Client: Which surface of fibronectin type-III domain containing protein 3a does this antibody Fv cover?

The target sequence is: GSSGSSGVVEFTTCPDKPGIPVKPSVKGKIHSHSFKITWDPPKDNGGATINKYVVEMAEGSNGNKWEMIYSGATREHLCDRLNPGCFYRLRVYCISDGGQSAVSESLLVQTPAVSGPSSG

The starting design is: VH: EVQLVESGGGLVQPGGSLRLSCVASGLNIDDYEISWVRQAPGKGLEWVSAINGKIDEIYYSDSVKGRFTISRDSSMNTLYLQMDSLRVEDTAVYFCARDKDDEDSLYPGDDGAFEYWGQGTLVTVSS VL: QSVVTQPPSVSAAPGQKVTISCSGGSFNIGSHDVSWYQQLPGTAPKLLIYDNDKRPSGIPDRFSGSKSGTSATLDITGLQTGDEADYYCGTLDESGTGNVFGGGTKLTVL

Predicted complex (target, then binder):
Amino acid sequence: GSSGSSGVVEFTTCPDKPGIPVKPSVKGKIHSHSFKITWDPPKDNGGATINKYVVEMAEGSNGNKWEMIYSGATREHLCDRLNPGCFYRLRVYCISDGGQSAVSESLLVQTPAVSGPSSG
Amino acid sequence: EVQLVESGGGLVQPGGSLRLSCVASGLNIDDYEISWVRQAPGKGLEWVSAINGKIDEIYYSDSVKGRFTISRDSSMNTLYLQMDSLRVEDTAVYFCARDKDDEDSLYPGDDGAFEYWGQGTLVTVSS
Amino acid sequence: QSVVTQPPSVSAAPGQKVTISCSGGSFNIGSHDVSWYQQLPGTAPKLLIYDNDKRPSGIPDRFSGSKSGTSATLDITGLQTGDEADYYCGTLDESGTGNVFGGGTKLTVL
Repeated sequence: GSSGSSGVVEFTTCPDKPGIPVKPSVKGKIHSHSFKITWDPPKDNGGATINKYVVEMAEGSNGNKWEMIYSGATREHLCDRLNPGCFYRLRVYCISDGGQSAVSESLLVQTPAVSGPSSG
Repeated sequence: EVQLVESGGGLVQPGGSLRLSCVASGLNIDDYEISWVRQAPGKGLEWVSAINGKIDEIYYSDSVKGRFTISRDSSMNTLYLQMDSLRVEDTAVYFCARDKDDEDSLYPGDDGAFEYWGQGTLVTVSS
Repeated sequence: QSVVTQPPSVSAAPGQKVTISCSGGSFNIGSHDVSWYQQLPGTAPKLLIYDNDKRPSGIPDRFSGSKSGTSATLDITGLQTGDEADYYCGTLDESGTGNVFGGGTKLTVL
């Protein structure tokens, strides 16, 4: 059989799970039906580039029915088609080749009540 | 190119009313958030009210809620501020100002970075 | 009683540097981006800085902004007599639906 070449034995450690992203925050004004959130990457990426972020949202000030509303590489998301005068909770986690982080601390946002339209 | 021109200021007694106008050119008011910002003589800037033309939402400072009404006329490309129950402390130069564009948003910029300003119109409330 | 404060005045000689501070709290400056305005006597304000540290087209790089925690600063280097003006910071208010300005700073160029 063929023999392998001699040489440097290369060891590569597997990356660890990334750390938890910071709690998301609102960017810009809170509208009756929408708001934009942003977040920072985790302080520790676990030795691999973050592939994507996932945002989950639950309706209600104590809501616990989390639904994914965003999955992507950017660190911002427009939360839209929301009801006015309602509470929403938001949290984020990230994914790398090392795995999935735990979820962040949740953000609580209240949309304002509807103001009357003035457009002609 | 882009211009905002305020008018309608004047002298009025306490309890009176005035309507200010802001005529826009070089931009469509339906595409932006536009604010009224006032400045009392010798004092600083104070935000008063805004209308977001794209999403049709209206905002007021606590100091004017219930007394002032912001509105627009898309066909005239004009923003209005109806000021009722005027008080001496409403004396100010009133500017209209357009928030800066946010290229990555389906909504116009609303961070309070006012890129274009009119020259202002003076409202004096005194007996 | 402005919840966002600035020194009432600052002064420096031509060619020098001046720093103007803007101090607020967690729910205005701490949560939102800061803008800066120059108001020359008898004129409307002019945007100098947006998004804490970005300059609109036409603003020279001797104007720079920064934000840390609940404070923001405007630095002006190479002062010129034409820089003599009132300067305001601005940001979103605690409600998330309105705006607040600092009280303003008068810059005198000696």

Consultant: It covers a lysine-bearing loop from Lys27 to Ser32, nearby strand residues Lys36 and Leu78, and the tail around Pro112 and Ser115. Binder residues are marked HC (heavy chain) or LC (light chain), and unmarked residues are the target's. Numbering is sequential along each chain, without an antibody scheme. None of these binders has been made or tested, so structures and outcomes alike are predictions.

Client: What does LC Thr97→Ser do in the first trial? That CDR-L3 threonine rests against Pro112.

Consultant: It is predicted to stabilize the complex and is carried forward. The serine hydrogen-bonds to the Ile30 backbone, and HC Asp110 gains a backbone bond with Lys29, although HC Asp102 loses its salt bridge to Lys36. The smaller side chain may let the binder settle closer to the loop.

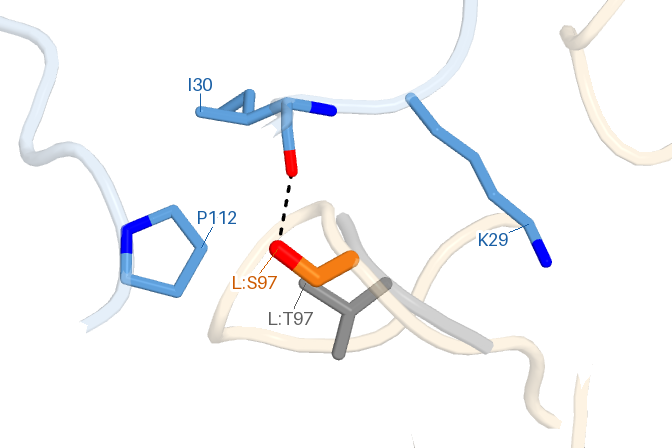
LC Thr97→Ser is shown with Lys29, Ile30 and Pro112, with the old side chain gray, the new one orange and target residues blue. These views use one predicted model apiece and draw its polar contacts as dashes; the text goes by what most predictions agree on, which may be fewer bonds.

Client: What about HC Asp111→Lys with LC Asp51→Tyr? Both aspartates, in CDR-H3 and CDR-L2, form salt bridges with Lys27.

Consultant: Predicted affinity decreases, so both are dropped. LC Tyr51 lies against Lys27, while HC Lys111 finds no lasting partner. Removing both negative charges and adding a positive one probably suits a target lysine poorly, but their separate effects are unknown.

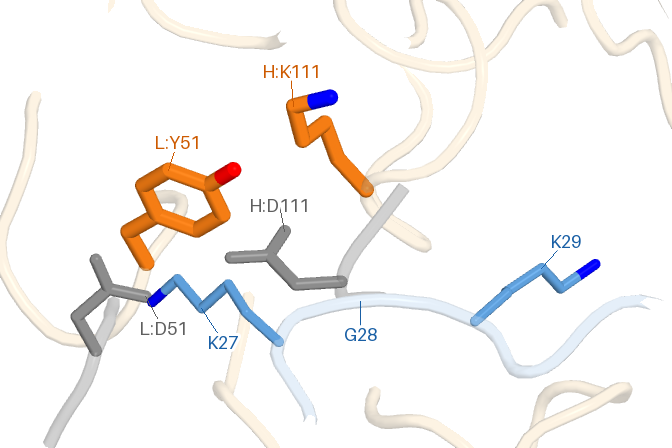
LC Asp51→Tyr and HC Asp111→Lys appear with Lys27, Gly28 and Lys29.

Client: And LC Gly96→Glu? This CDR-L3 glycine makes a backbone-to-backbone hydrogen bond with Ile30.

Consultant: The variant is a much poorer predicted binder than the best design so far. It cannot be placed reliably on the target, so its contacts are unknown. The close backbone approach may leave no room for a side chain, or may need a bend that glycine adopts easily.

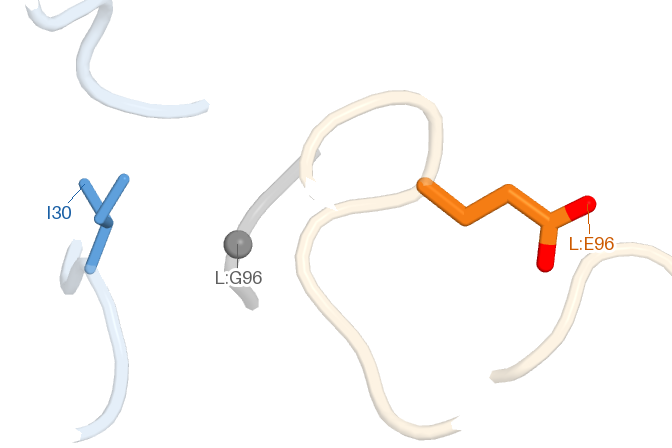
LC Gly96→Glu is overlaid on the earlier design's pose beside Ile30.

Client: Another trial pairs HC Ser35→Pro with HC Asp111→Ser. The CDR-H1 serine grazes Lys29, and the aspartate still has its salt bridge to Lys27.

Consultant: Predicted affinity increases, and both are kept. HC Pro35 makes no persistent contact and HC Ser111 only brushes Gly28. Elsewhere, HC Ser105 and the HC Tyr107 backbone gain hydrogen bonds to Lys36, while HC Asp110 loses one to His31. CDR-H3 may sit better against the strand, though neither substitution can be credited alone. The lost salt bridge appears dispensable here.

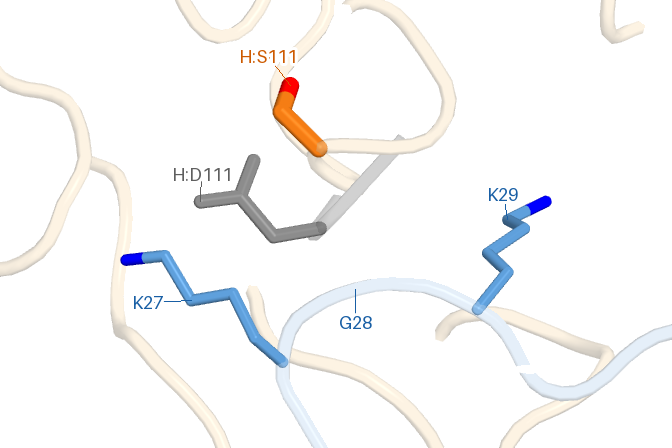
HC Asp111→Ser is drawn with Lys27, Gly28 and Lys29.

Client: How does HC Asp101→Leu fare? That CDR-H3 aspartate has no regular contact with the target.

Consultant: It gives a better predicted binder and joins the best design so far. The leucine has no regular contact either, so the interface does not explain the gain. An effect on the shape of CDR-H3 is possible.

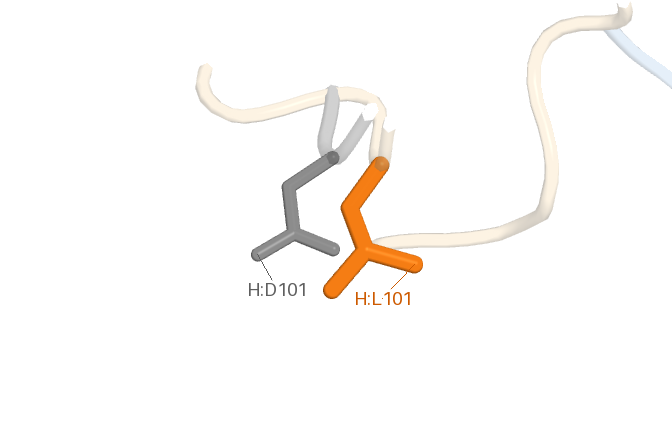
HC Asp101→Leu is shown with no target residue near enough to draw.

Client: And HC Ile58→Thr, in CDR-H2, where the isoleucine just reaches Ser115?

Consultant: That is predicted to destabilize the complex, so isoleucine stays. The threonine's backbone hydrogen-bonds to Ser115, but HC Asp110 loses its close contact with His31. Perhaps the tail bond does not repay that loss at the loop.

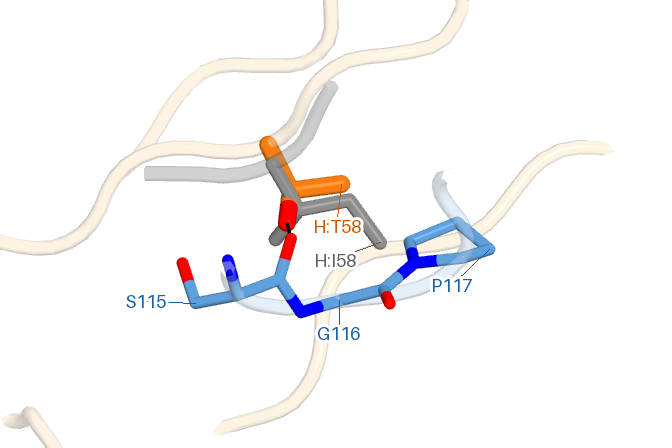
HC Ile58→Thr appears beside Ser115, Gly116 and Pro117.

Client: What happens with LC Ser97→Val? The serine now lightly contacts Lys29, Ile30 and Pro112.

Consultant: Predicted affinity is about unchanged, and serine is retained. Valine presses against Pro112, a natural partner for a nonpolar side chain, while HC Glu33 loses its packing against Lys29. The two may offset each other.

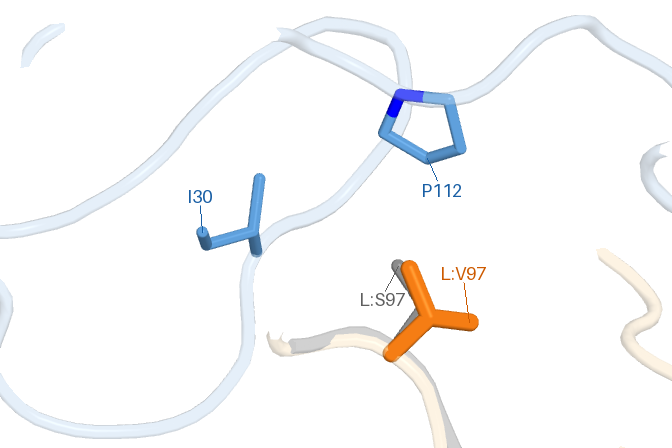
LC Ser97→Val is drawn with Ile30 and Pro112.

Client: Take HC Tyr107→Leu with LC Gly96→Leu. The CDR-H3 tyrosine lies across Lys36, Glu76, His77 and Leu78, with a backbone bond to Lys36, and the glycine bonds to Ile30.

Consultant: Predicted affinity decreases sharply, and neither is kept. No trustworthy arrangement of the complex emerges. Since glutamate at LC position 96 has a similar effect alone, losing the glycine could be enough, which leaves the cost of HC Leu107 uncertain.

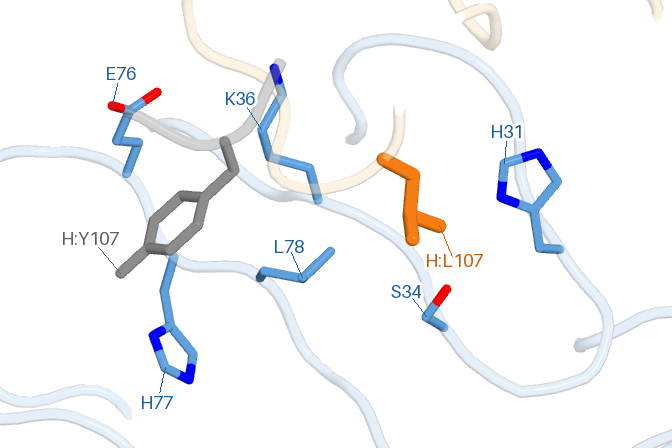
HC Tyr107→Leu is overlaid on the earlier design's pose near His31, Ser34, Lys36, Glu76, His77 and Leu78.

Client: What of HC Lys54→Arg with HC Gly109→Tyr? The CDR-H2 lysine has no steady partner, and the CDR-H3 glycine skims Lys36.

Consultant: Together they are predicted to stabilize the complex, and both go forward. HC Tyr109 lies against Lys27, Gly28 and Lys36, while HC Arg54 grazes His31. HC Asp110 regains its hydrogen bond to His31, though the HC Asp102 salt bridge to Lys36 and the LC Leu92 contact with Gly28 are lost. A ring covering the lysines' hydrocarbon stems is a plausible reason for the gain, but this trial does not isolate it.

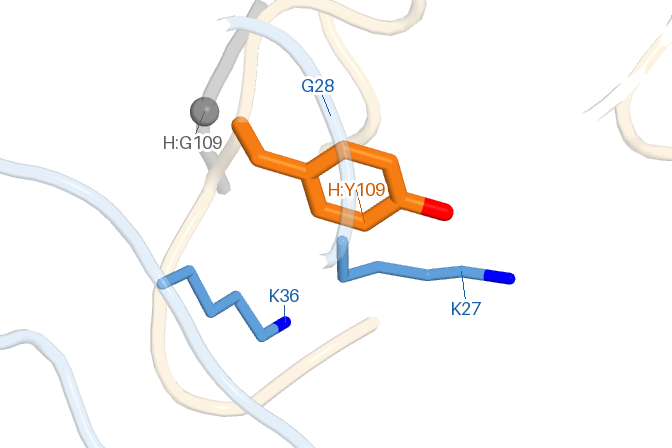
HC Gly109→Tyr is shown with Lys27, Gly28 and Lys36.

Client: Does LC Ser97→Val behave differently in this updated design? The serine still brushes Lys29, Ile30 and Pro112.

Consultant: It is again an equivalent predicted binder, so serine remains. Valine meets Pro112 and this time adds a backbone hydrogen bond to Lys29, without a clear net benefit.

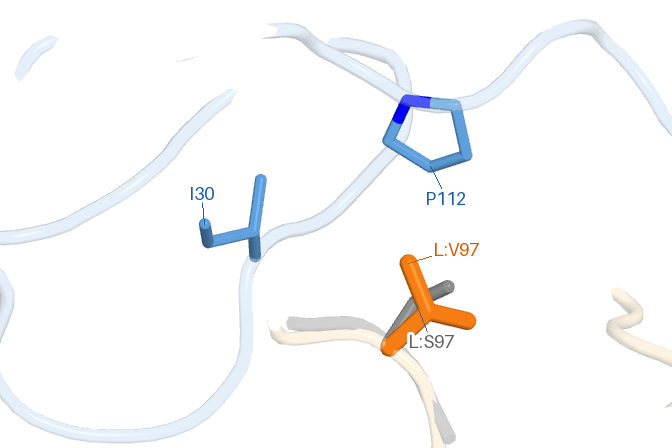
LC Ser97→Val appears in the updated design with Ile30 and Pro112.

Client: How about HC Glu57→Asp with HC Tyr107→Phe? The CDR-H2 glutamate contacts His31 and hydrogen-bonds to Ser32. The tyrosine still spans Lys36, Glu76, His77 and Leu78.

Consultant: Predicted affinity holds about level, and the pair is not adopted. The shorter HC Asp57 keeps the hydrogen bonds to Ser32 but gives up packing. HC Phe107 still covers Glu76, His77 and Leu78, with backbone bonds to Lys36 and Glu76. That suggests the tyrosine's hydroxyl matters little.

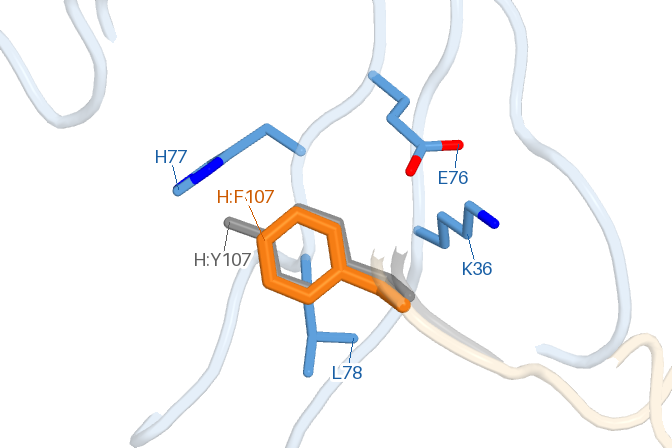
HC Tyr107→Phe is drawn with Lys36, Glu76, His77 and Leu78.

Client: And HC Tyr107→Ala with HC Asp110→Leu? The tyrosine covers that same patch. The CDR-H3 aspartate sits against Lys29 and His31, bonding backbone to backbone with the lysine and hydrogen-bonding to the histidine.

Consultant: This is a poorer predicted binder, so the best design so far stands. HC Ala107 makes backbone bonds to Lys36 and Glu76 but leaves His77 and Leu78 uncovered. HC Leu110 keeps the packing and backbone bond, yet its side chain cannot hydrogen-bond to His31. Either loss could be responsible.

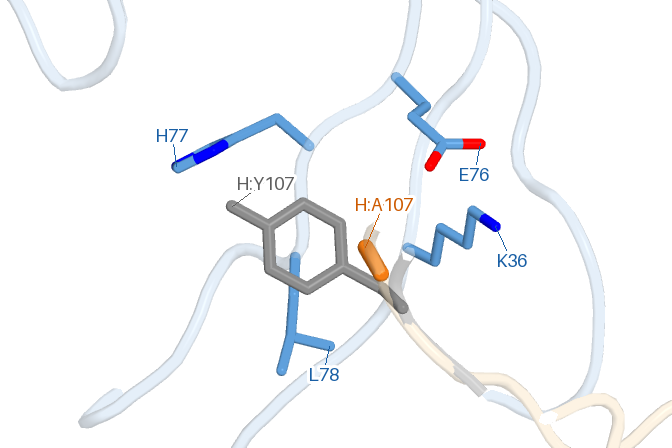
HC Tyr107→Ala is shown with Lys36, Glu76, His77 and Leu78.

Client: What does LC Ser31→Gln do? This CDR-L1 serine only grazes Val26.

Consultant: Predicted affinity stays about the same, and it is not carried forward. Glutamine makes equally faint contact, probably because the position is at the interface's edge.

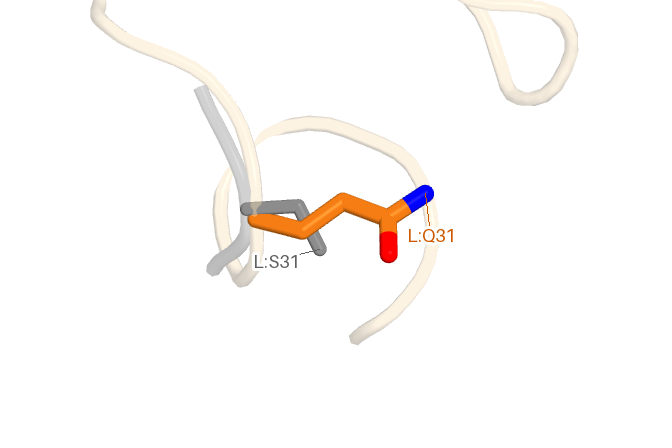
LC Ser31→Gln is shown with no target residue close enough to include.

Client: Consider LC Asp33→Tyr, LC Ser97→Val and LC Gly98→Ala together. The CDR-L1 aspartate forms a salt bridge with Lys27, the serine brushes Lys29, Ile30 and Pro112, and the glycine has no lasting contact.

Consultant: Predicted affinity increases, and all three are kept. LC Tyr33 rests against Lys27 and hydrogen-bonds to Thr38. LC Val97 meets Pro112 and bonds through its backbone to Lys29, while LC Ala98 has no steady partner. HC Tyr109 moves off Lys27, and HC Asp102 gains salt bridges to Lys27 and Lys36, despite nearing the like-charged Glu76. Valine alone is neutral in earlier trials, so the tyrosine and the rearranged charges are plausible contributors, though alanine cannot be excluded.

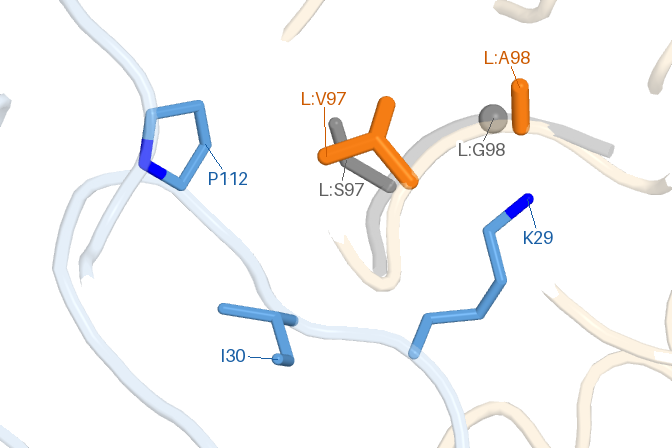
LC Ser97→Val and LC Gly98→Ala appear with Lys29, Ile30 and Pro112.

Client: Which design is best overall?

Consultant: That last one, a far better predicted binder than the start, with a confidently modelled interface. It carries HC Pro35, Arg54, Leu101, Tyr109 and Ser111, plus LC Tyr33, Val97 and Ala98.

Its sequence is: VH: EVQLVESGGGLVQPGGSLRLSCVASGLNIDDYEIPWVRQAPGKGLEWVSAINGRIDEIYYSDSVKGRFTISRDSSMNTLYLQMDSLRVEDTAVYFCARDKLDEDSLYPYDSGAFEYWGQGTLVTVSS VL: QSVVTQPPSVSAAPGQKVTISCSGGSFNIGSHYVSWYQQLPGTAPKLLIYDNDKRPSGIPDRFSGSKSGTSATLDITGLQTGDEADYYCGTLDESGVANVFGGGTKLTVL

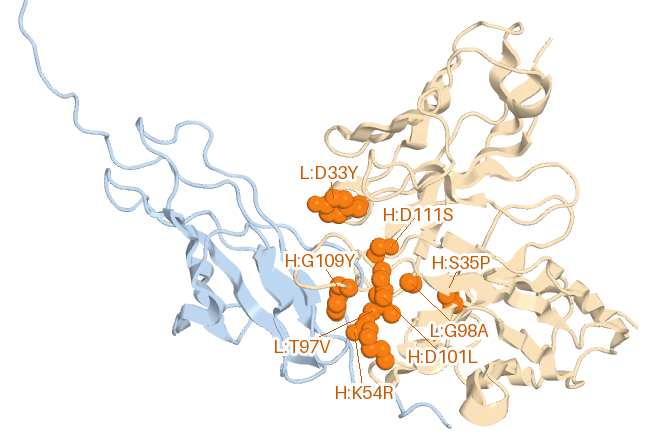
The final complex shows the target in pale blue, the binder in pale orange and side chains that differ from the start as orange spheres.

Client: So what does this target want from a binder?

Consultant: The predictions favor backbone pairing with Lys29 and Ile30, through HC Asp110 and LC Gly96. They favor acidic partners for the lysines: HC Glu33 for Lys29, LC Asp51 for Lys27, and HC Asp102 for Lys27 and Lys36. Ser32 takes hydrogen bonds from either acid at HC position 57.

The favored designs also have aromatic cover. Tyrosine or phenylalanine at HC position 107 covers Glu76, His77 and Leu78. HC Tyr109 finally lies across His31, Ser34, Phe35, Lys36 and Leu78, and LC Tyr33 reaches Lys27 and Thr38. Small serine or valine suits LC position 97 beside Pro112.

Above all, the predictions argue against replacing LC Gly96 with a bulky residue. They also disfavor threonine at HC position 58, trading away HC Asp111 and LC Asp51 for lysine and tyrosine, and losing the HC Tyr107 ring together with the HC Asp110 carboxylate.